# Side-chain substitutions in a nanobody against an actinomycete transposase

The target is an IS116/IS110/IS902 family transposase from Actinomycetes.

Target sequence: MQLQDNHQQLRTLANHAAPGLQELPGIGPVAAAIIVCAYSQAGRIRSEAAFAALGGVAPIPASSGNTTRHRLSRAGDRQLNRAFDIIVRTRMISDPTTRTYVARRTAEGMTTRETRRCLKRYVCRSVFRHLQAAA

Starting nanobody, numbered sequentially along the chain: QVQLVESGGGLVQPGGSLRLSCAASGSNVGFETMGWYRQAPGEQRESVASMLIFESDRYADSVKGRFTISRDNAKNTVALQMNSLKPEDTAVYYCHAAYEYSYGSIHYWGQGTQVTVSS

Backbone model:
Amino acid sequence: MQLQDNHQQLRTLANHAAPGLQELPGIGPVAAAIIVCAYSQAGRIRSEAAFAALGGVAPIPASSGNTTRHRLSRAGDRQLNRAFDIIVRTRMISDPTTRTYVARRTAEGMTTRETRRCLKRYVCRSVFRHLQAAA
Amino acid sequence: QVQLVESGGGLVQPGGSLRLSCAASGSNVGFETMGWYRQAPGEQRESVASMLIFESDRYADSVKGRFTISRDNAKNTVALQMNSLKPEDTAVYYCHAAYEYSYGSIHYWGQGTQVTVSS
């Protein structure tokens, strides 16, 4: 009862702040609220790359890179990164396009962890595009 | 080695149509992004249309409603149907594809095909 009421309130508030965001696969009221709060608090996010950096999903440079060197950002970025992770995990279960993608990347030799990292970047891109279009 | 080859360019009158095609060879991996860019003389290269994995097809405002991008995965080709062509659409059109990996992306470009819209 109260959990359903809280979700309906979050859904309504998130739809007001970011119309259409919850139409993207795997984005429920909680993830949408986290995204809206992080986007609003960060202020002047002017690029997909800046939003990816905020969410801790920006690519590590391959030429200087060690796959073990990447670290998640702190505080508000952790909440946004977790929202992306929740969306990816939901899509891996319920979204046929995502499941086809995972199967292909697995056949190409990527681990599940590596594939989730790519998927988080695509979630970040889709979210940023929606936030920009709604503005 | 991946190679993108464009075809279908040419001269057409205003209001006419052309269909561009791009074939990708030398790769058995799927591209997450395929699309078309164009460059007029003295201008910067601009995105025209893109098919991005997990997203709706993207179009430049100047071509919306006139151009349609489509993909044939069996033949590993991408096409651009260009209708109601205008002199402003005159440019070299480049095929573009991108492959994503865990820590970055790789971008491929064709050599381009000329489209000229003139009376």

Every structure and outcome here is a computed prediction, not a laboratory measurement.

1. The F54L/Y103D design's predicted engagement with the target fades. In the starting binder, F54 of CDR2 rests against target T97, T98, Y101, L119 and Y122, while Y103 of CDR3 lies against target I60 and T67. Both substitutions replace an aromatic ring with a smaller side chain, which may cost packing, but the design cannot be placed reliably on the target. The starting nanobody remains the running best.

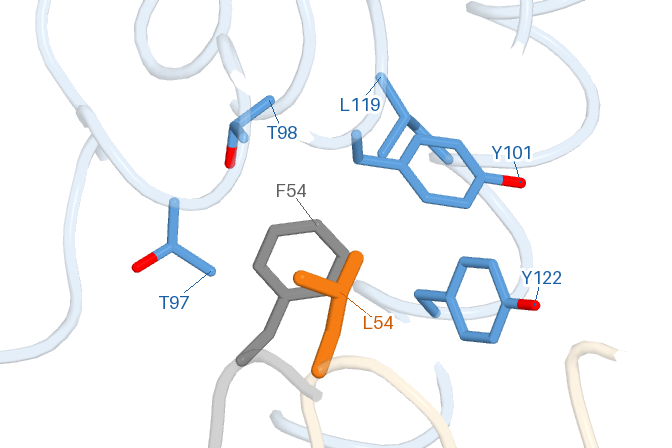
F54L, with the old side chain in gray, the new one in orange, and target T97, T98, Y101, L119 and Y122 in blue. Here and below, any dashes link polar atoms that lie close in one sampled model; the text follows the consensus of the predictions, so the two can differ.

2. The modelled grip of R58W/Y101L on the target loosens. Beforehand, binder R58 in CDR2 leans on target R129 despite their shared positive charge, and binder Y101 in CDR3 hydrogen-bonds through its backbone to target R121. Leucine could in principle keep a backbone bond, but with no dependable binding geometry the cause of the loss stays open. Neither substitution is kept.

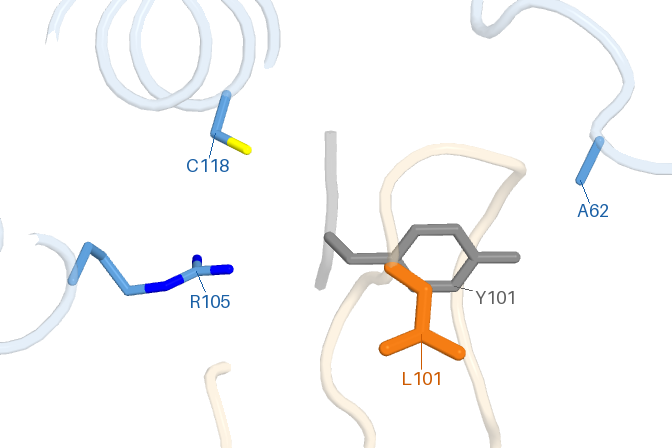
Binder Y101L, overlaid on the earlier design's pose, with target A62, R105 and C118.

3. According to the prediction, G30D/L52Q/F54Q makes the binder worse at holding the target. In the running best, the backbone of G30 in CDR1 bonds to target R104, L52 in CDR2 meets target R125, and F54 covers the patch around target L119. The new contacts are uncertain. Polar glutamine may suit that largely nonpolar patch poorly, and losing glycine may strain the loop, but the effects cannot be separated. The running best is unchanged.

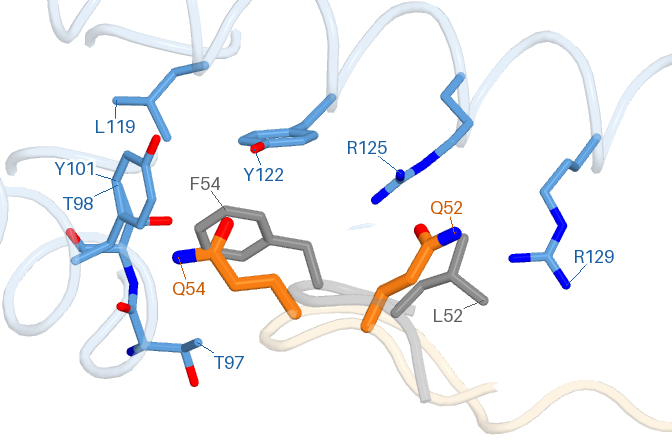
F54Q and L52Q, overlaid on the earlier design's pose, with target T97, T98, Y101, L119, Y122, R125 and R129.

4. With E100M, predicted engagement with the target intensifies. Binder E100 in CDR3 forms a salt bridge with target R121 and touches target Y122. Methionine packs against both and keeps the backbone hydrogen bond to target R105, although binder S102 loses its backbone bond to R121. Arginine has a hydrocarbon stem as well as a charged tip, so a flexible nonpolar side chain plausibly fits here while sparing the cost of stripping water from a carboxylate. This design becomes the running best.

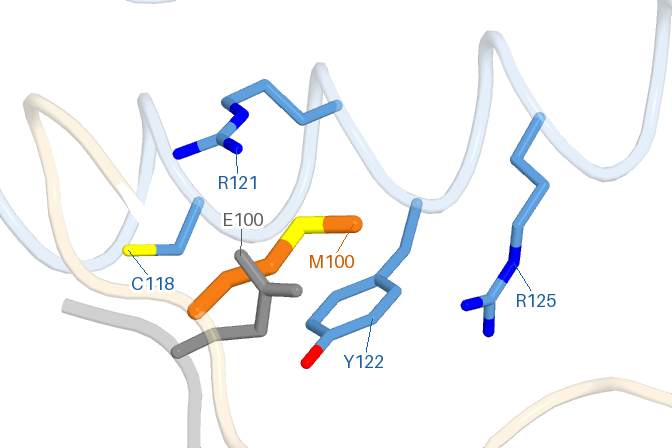
E100M beside target C118, R121, Y122 and R125.

5. The computed grip of the E55Y design loosens sharply. In the running best, E55 of CDR2 pairs with target R125 and sits against target S126, hydrogen-bonding to its side chain and backbone. With tyrosine, no trustworthy arrangement emerges. This lone substitution suggests that the site needs a negative charge, has no room for a large ring, or both. E55 stays.

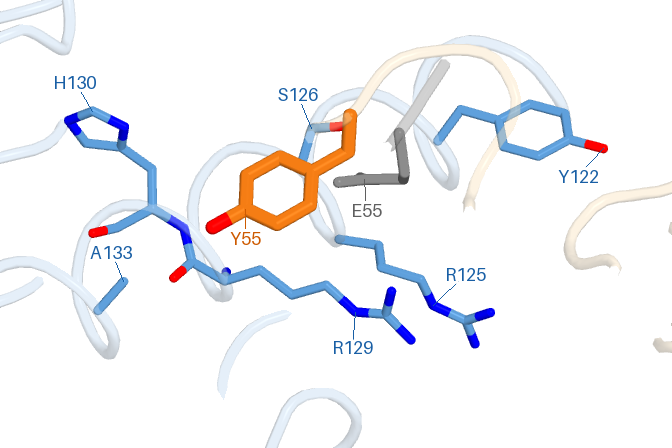
E55Y among target Y122, R125, S126, R129, H130 and A133.

6. The prediction is that G30A/F54L/Y103D makes the binder far worse at holding the target. The original residues supply a backbone bond to target R104, ring packing around target L119 and contact with target I60, respectively. Where their replacements sit is unresolved. The result echoes design 1 and suggests that M100 cannot make up for these combined changes. All are discarded.

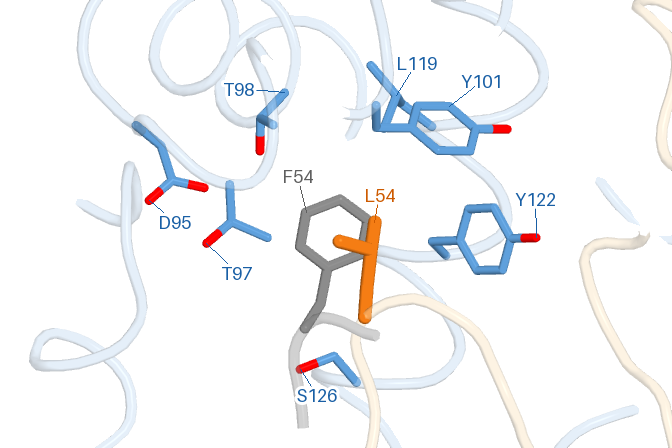
F54L with target D95, T97, T98, Y101, L119, Y122 and S126.

7. The R58T design's engagement with the target is expected to weaken. Removing binder R58 relieves a close approach of like charges with target R129, but the short threonine only grazes the residue that arginine packed against. The lost packing apparently outweighs that relief, even with a new backbone bond from binder G30 to target E108. Charge alone can be a poor guide to a contact's value, and R58 is retained.

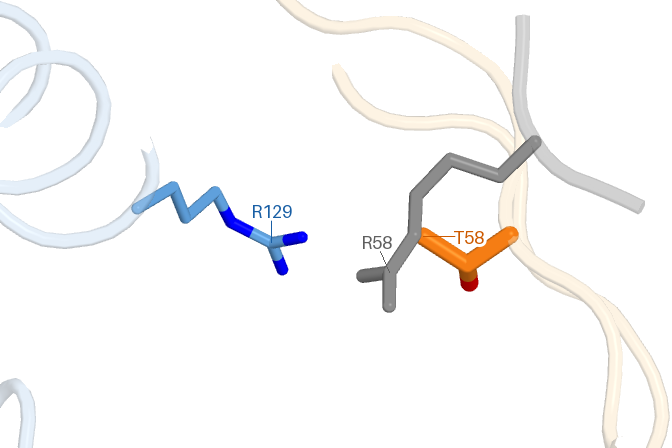
R58T next to target R129.

8. The modelled grip of V29D/M100I slackens. Binder V29 in CDR1 only brushes target E108, and aspartate there finds no lasting partner. Binder I100 keeps methionine's contacts with target R105, R121 and Y122 and adds packing on C118. The contacts therefore do not explain the decline. The running best still carries E100M alone.

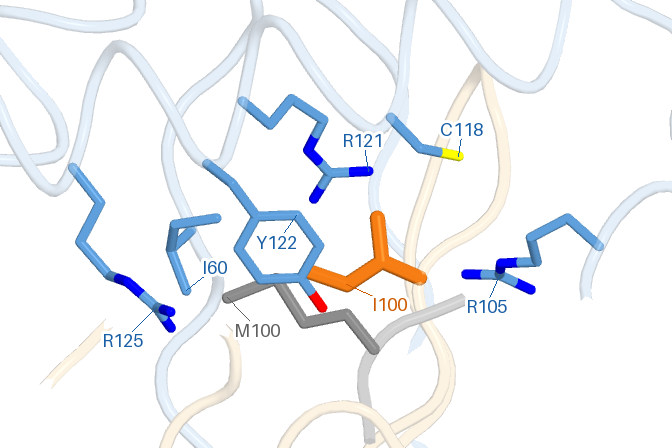
M100I with target I60, R105, C118, R121, Y122 and R125.

9. According to the prediction, E32D/Y99R makes the binder better at holding the target. In CDR1, the shorter D32 preserves the salt bridges to target R104 and R105 and the hydrogen bond to Y122, and gains a hydrogen bond to target Y101. In CDR3, R99 rests on target R105 as tyrosine did and adds a salt bridge to target E108, though it approaches the positive R104.

Elsewhere, binder Y101 reaches target M110 and binder S102 pairs backbones with target I60, while binder L52, I53 and E55 lose contacts with target R125. The new polar pairings may account for the gain, but neither substitution can be credited alone. Both join the running best.

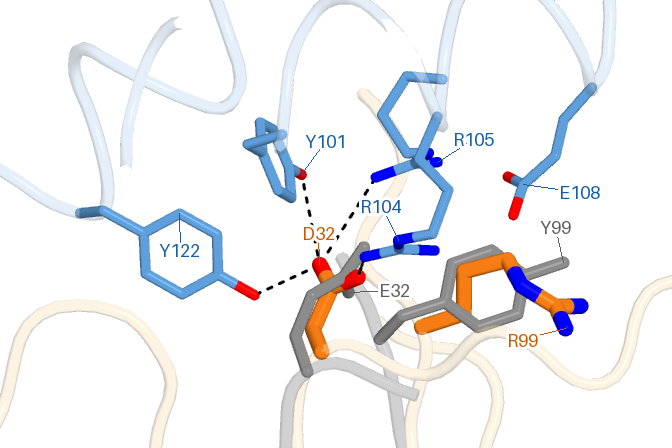
E32D and Y99R with target Y101, R104, R105, E108 and Y122.

10. With F54L/M100E, predicted engagement fades markedly. Binder L54 fails to reach target T98 and L119. Binder E100 forms salt bridges with target R121 and R125 but gives up methionine's packing on R121 and Y122, and the backbone pairing with target I60 disappears. As design 4 also suggests, salt bridges here seem a poor exchange for nonpolar contact, although F54L may share the blame. The running best stands.

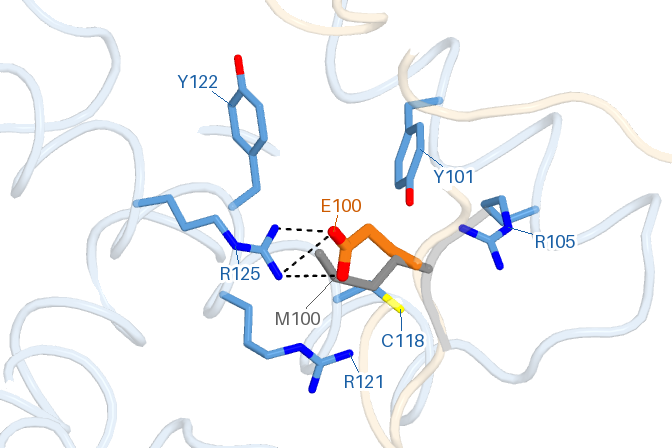
M100E with target Y101, R105, C118, R121, Y122 and R125.

11. The computed grip of L52E/S102D/Y103S tightens. Binder L52 only skims target R129, whereas E52 forms salt bridges with both R125 and R129. In CDR3, D102 keeps the backbone pairing with target I60 and adds a salt bridge to R117 and backbone bonds to E114 and R121, despite lying against the negative E114. Binder position 103 makes only glancing contact as either tyrosine or serine, and binder Y101 leaves target M110. Matching acidic side chains to target arginines probably drives the gain, though no substitution is isolated. All three pass into the running best.

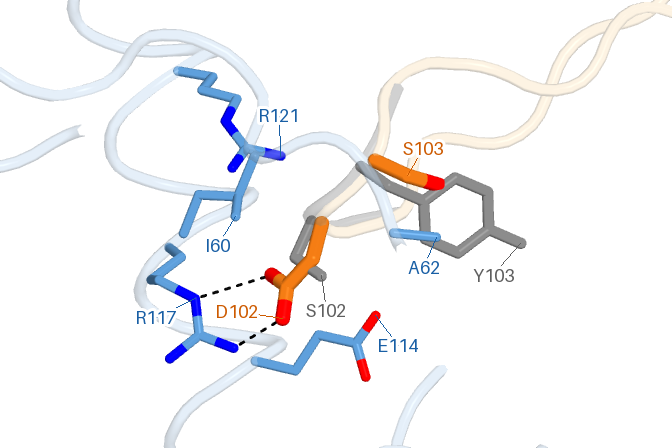
S102D and Y103S with target I60, A62, E114, R117 and R121.

12. F31L/F54L/S103D is predicted to make the binder much worse at holding the target. In CDR1, L31 gains a backbone bond to target R104, which F31 hardly contacted, and binder position 103 remains peripheral. L54 again loses target T98 and L119. Binder D32 and I53 also lose packing on target Y101 and Y122, respectively, and binder E55 loses its hydrogen bond to target S126. The F54 ring may help seat its neighbors, but the other substitutions could contribute. None is adopted.

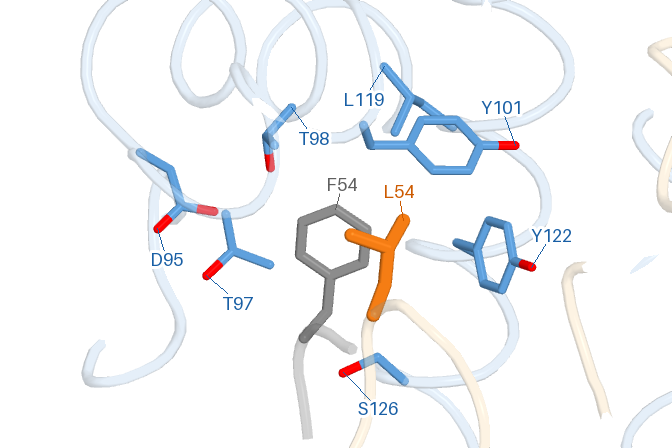
F54L surrounded by target D95, T97, T98, Y101, L119, Y122 and S126.

13. The V29Y/E55D design's predicted engagement remains about steady. Binder Y29 packs against target A107 and E108 and bonds to the A107 backbone, where valine had no stable contact. Binder D55 keeps the salt bridge to target R129 but loses glutamate's contacts with S126. Gains and losses may cancel, or both may be minor. Compared with design 5, this suggests that position 55 tolerates a shorter acid more readily than a bulky ring. The running best does not change.

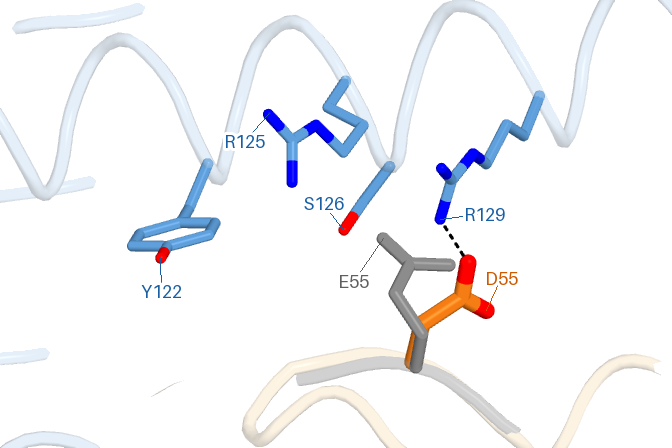
E55D with target Y122, R125, S126 and R129.

14. The modelled grip of F54H/M100Q loosens greatly. Binder H54 retains most of phenylalanine's partners but loses target Y101. Binder Q100 keeps methionine's contacts and adds hydrogen bonds to target R121, Y122 and the C118 backbone. Both substitutions put polar groups where nonpolar ones sat, and the new bonds probably fail to repay the loss of bonds to water. F54 and M100 stay.

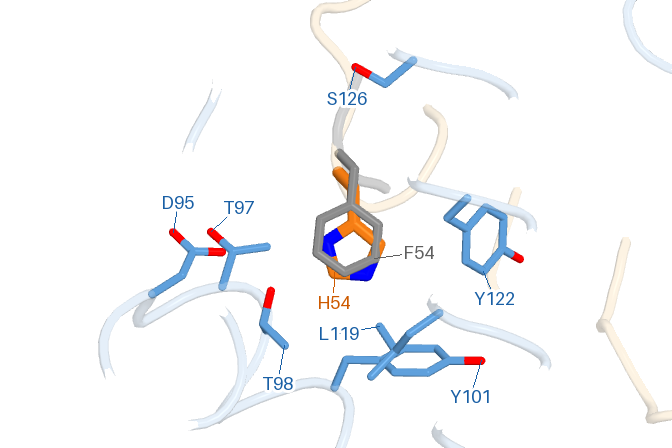
F54H with target D95, T97, T98, Y101, L119, Y122 and S126.

15. According to the prediction, F54L/R58K leaves the binder worse at holding the target. Binder L54 touches target T97 and Y122 but no longer T98, Y101 or L119. Binder K58 remains near the like charge of target R129 without arginine's packing against it. Reduced packing at either position could explain the result, and neither substitution is kept.

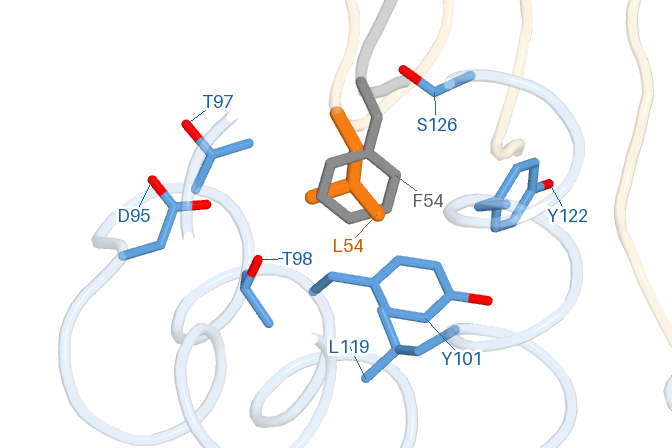
F54L beside target D95, T97, T98, Y101, L119, Y122 and S126.

The best design overall is design 11, which carries E32D/L52E/Y99R/M100 in place of the starting residues, together with S102D/Y103S. It is predicted to hold the target far better than the starting nanobody, with a confidently modelled interface.

Final sequence: QVQLVESGGGLVQPGGSLRLSCAASGSNVGFDTMGWYRQAPGEQRESVASMEIFESDRYADSVKGRFTISRDNAKNTVALQMNSLKPEDTAVYYCHAARMYDSGSIHYWGQGTQVTVSS

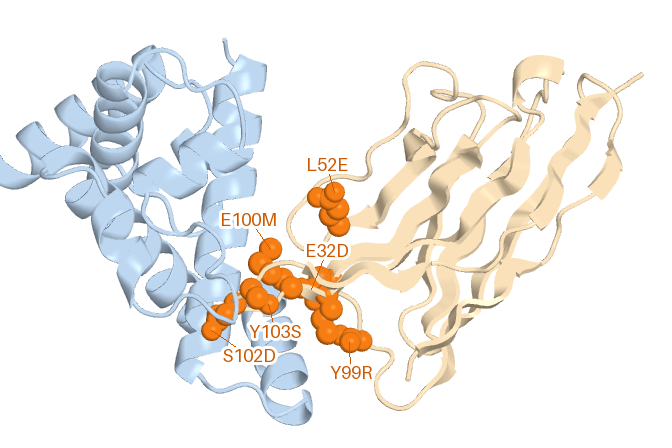
The whole final complex, with the target in pale blue, the binder in pale orange and the side chains that differ from the start as orange spheres.

Against this target, the predictions favor a nonpolar center bordered by acidic side chains. The center needs phenylalanine at binder position 54, spanning target T97, T98, Y101, L119 and Y122 with binder I53 alongside, and methionine at 100, against target C118, R121 and Y122. Around it, the favored binder acids meet target arginines: D32 with R104 and R105, E52 with R125 and R129, E55 with R129, and D102 with R117. Positive residues have a place too, with binder R99 pairing with target E108 and binder R58 packing against target R129.

The predictions argue against glutamate at binder position 100, tyrosine at 55 and threonine at 58. Every design that replaces F54 with a smaller or more polar residue also fares worse, though always in company with other substitutions. Added hydrogen bonds and salt bridges appear to pay only when the nonpolar center is preserved.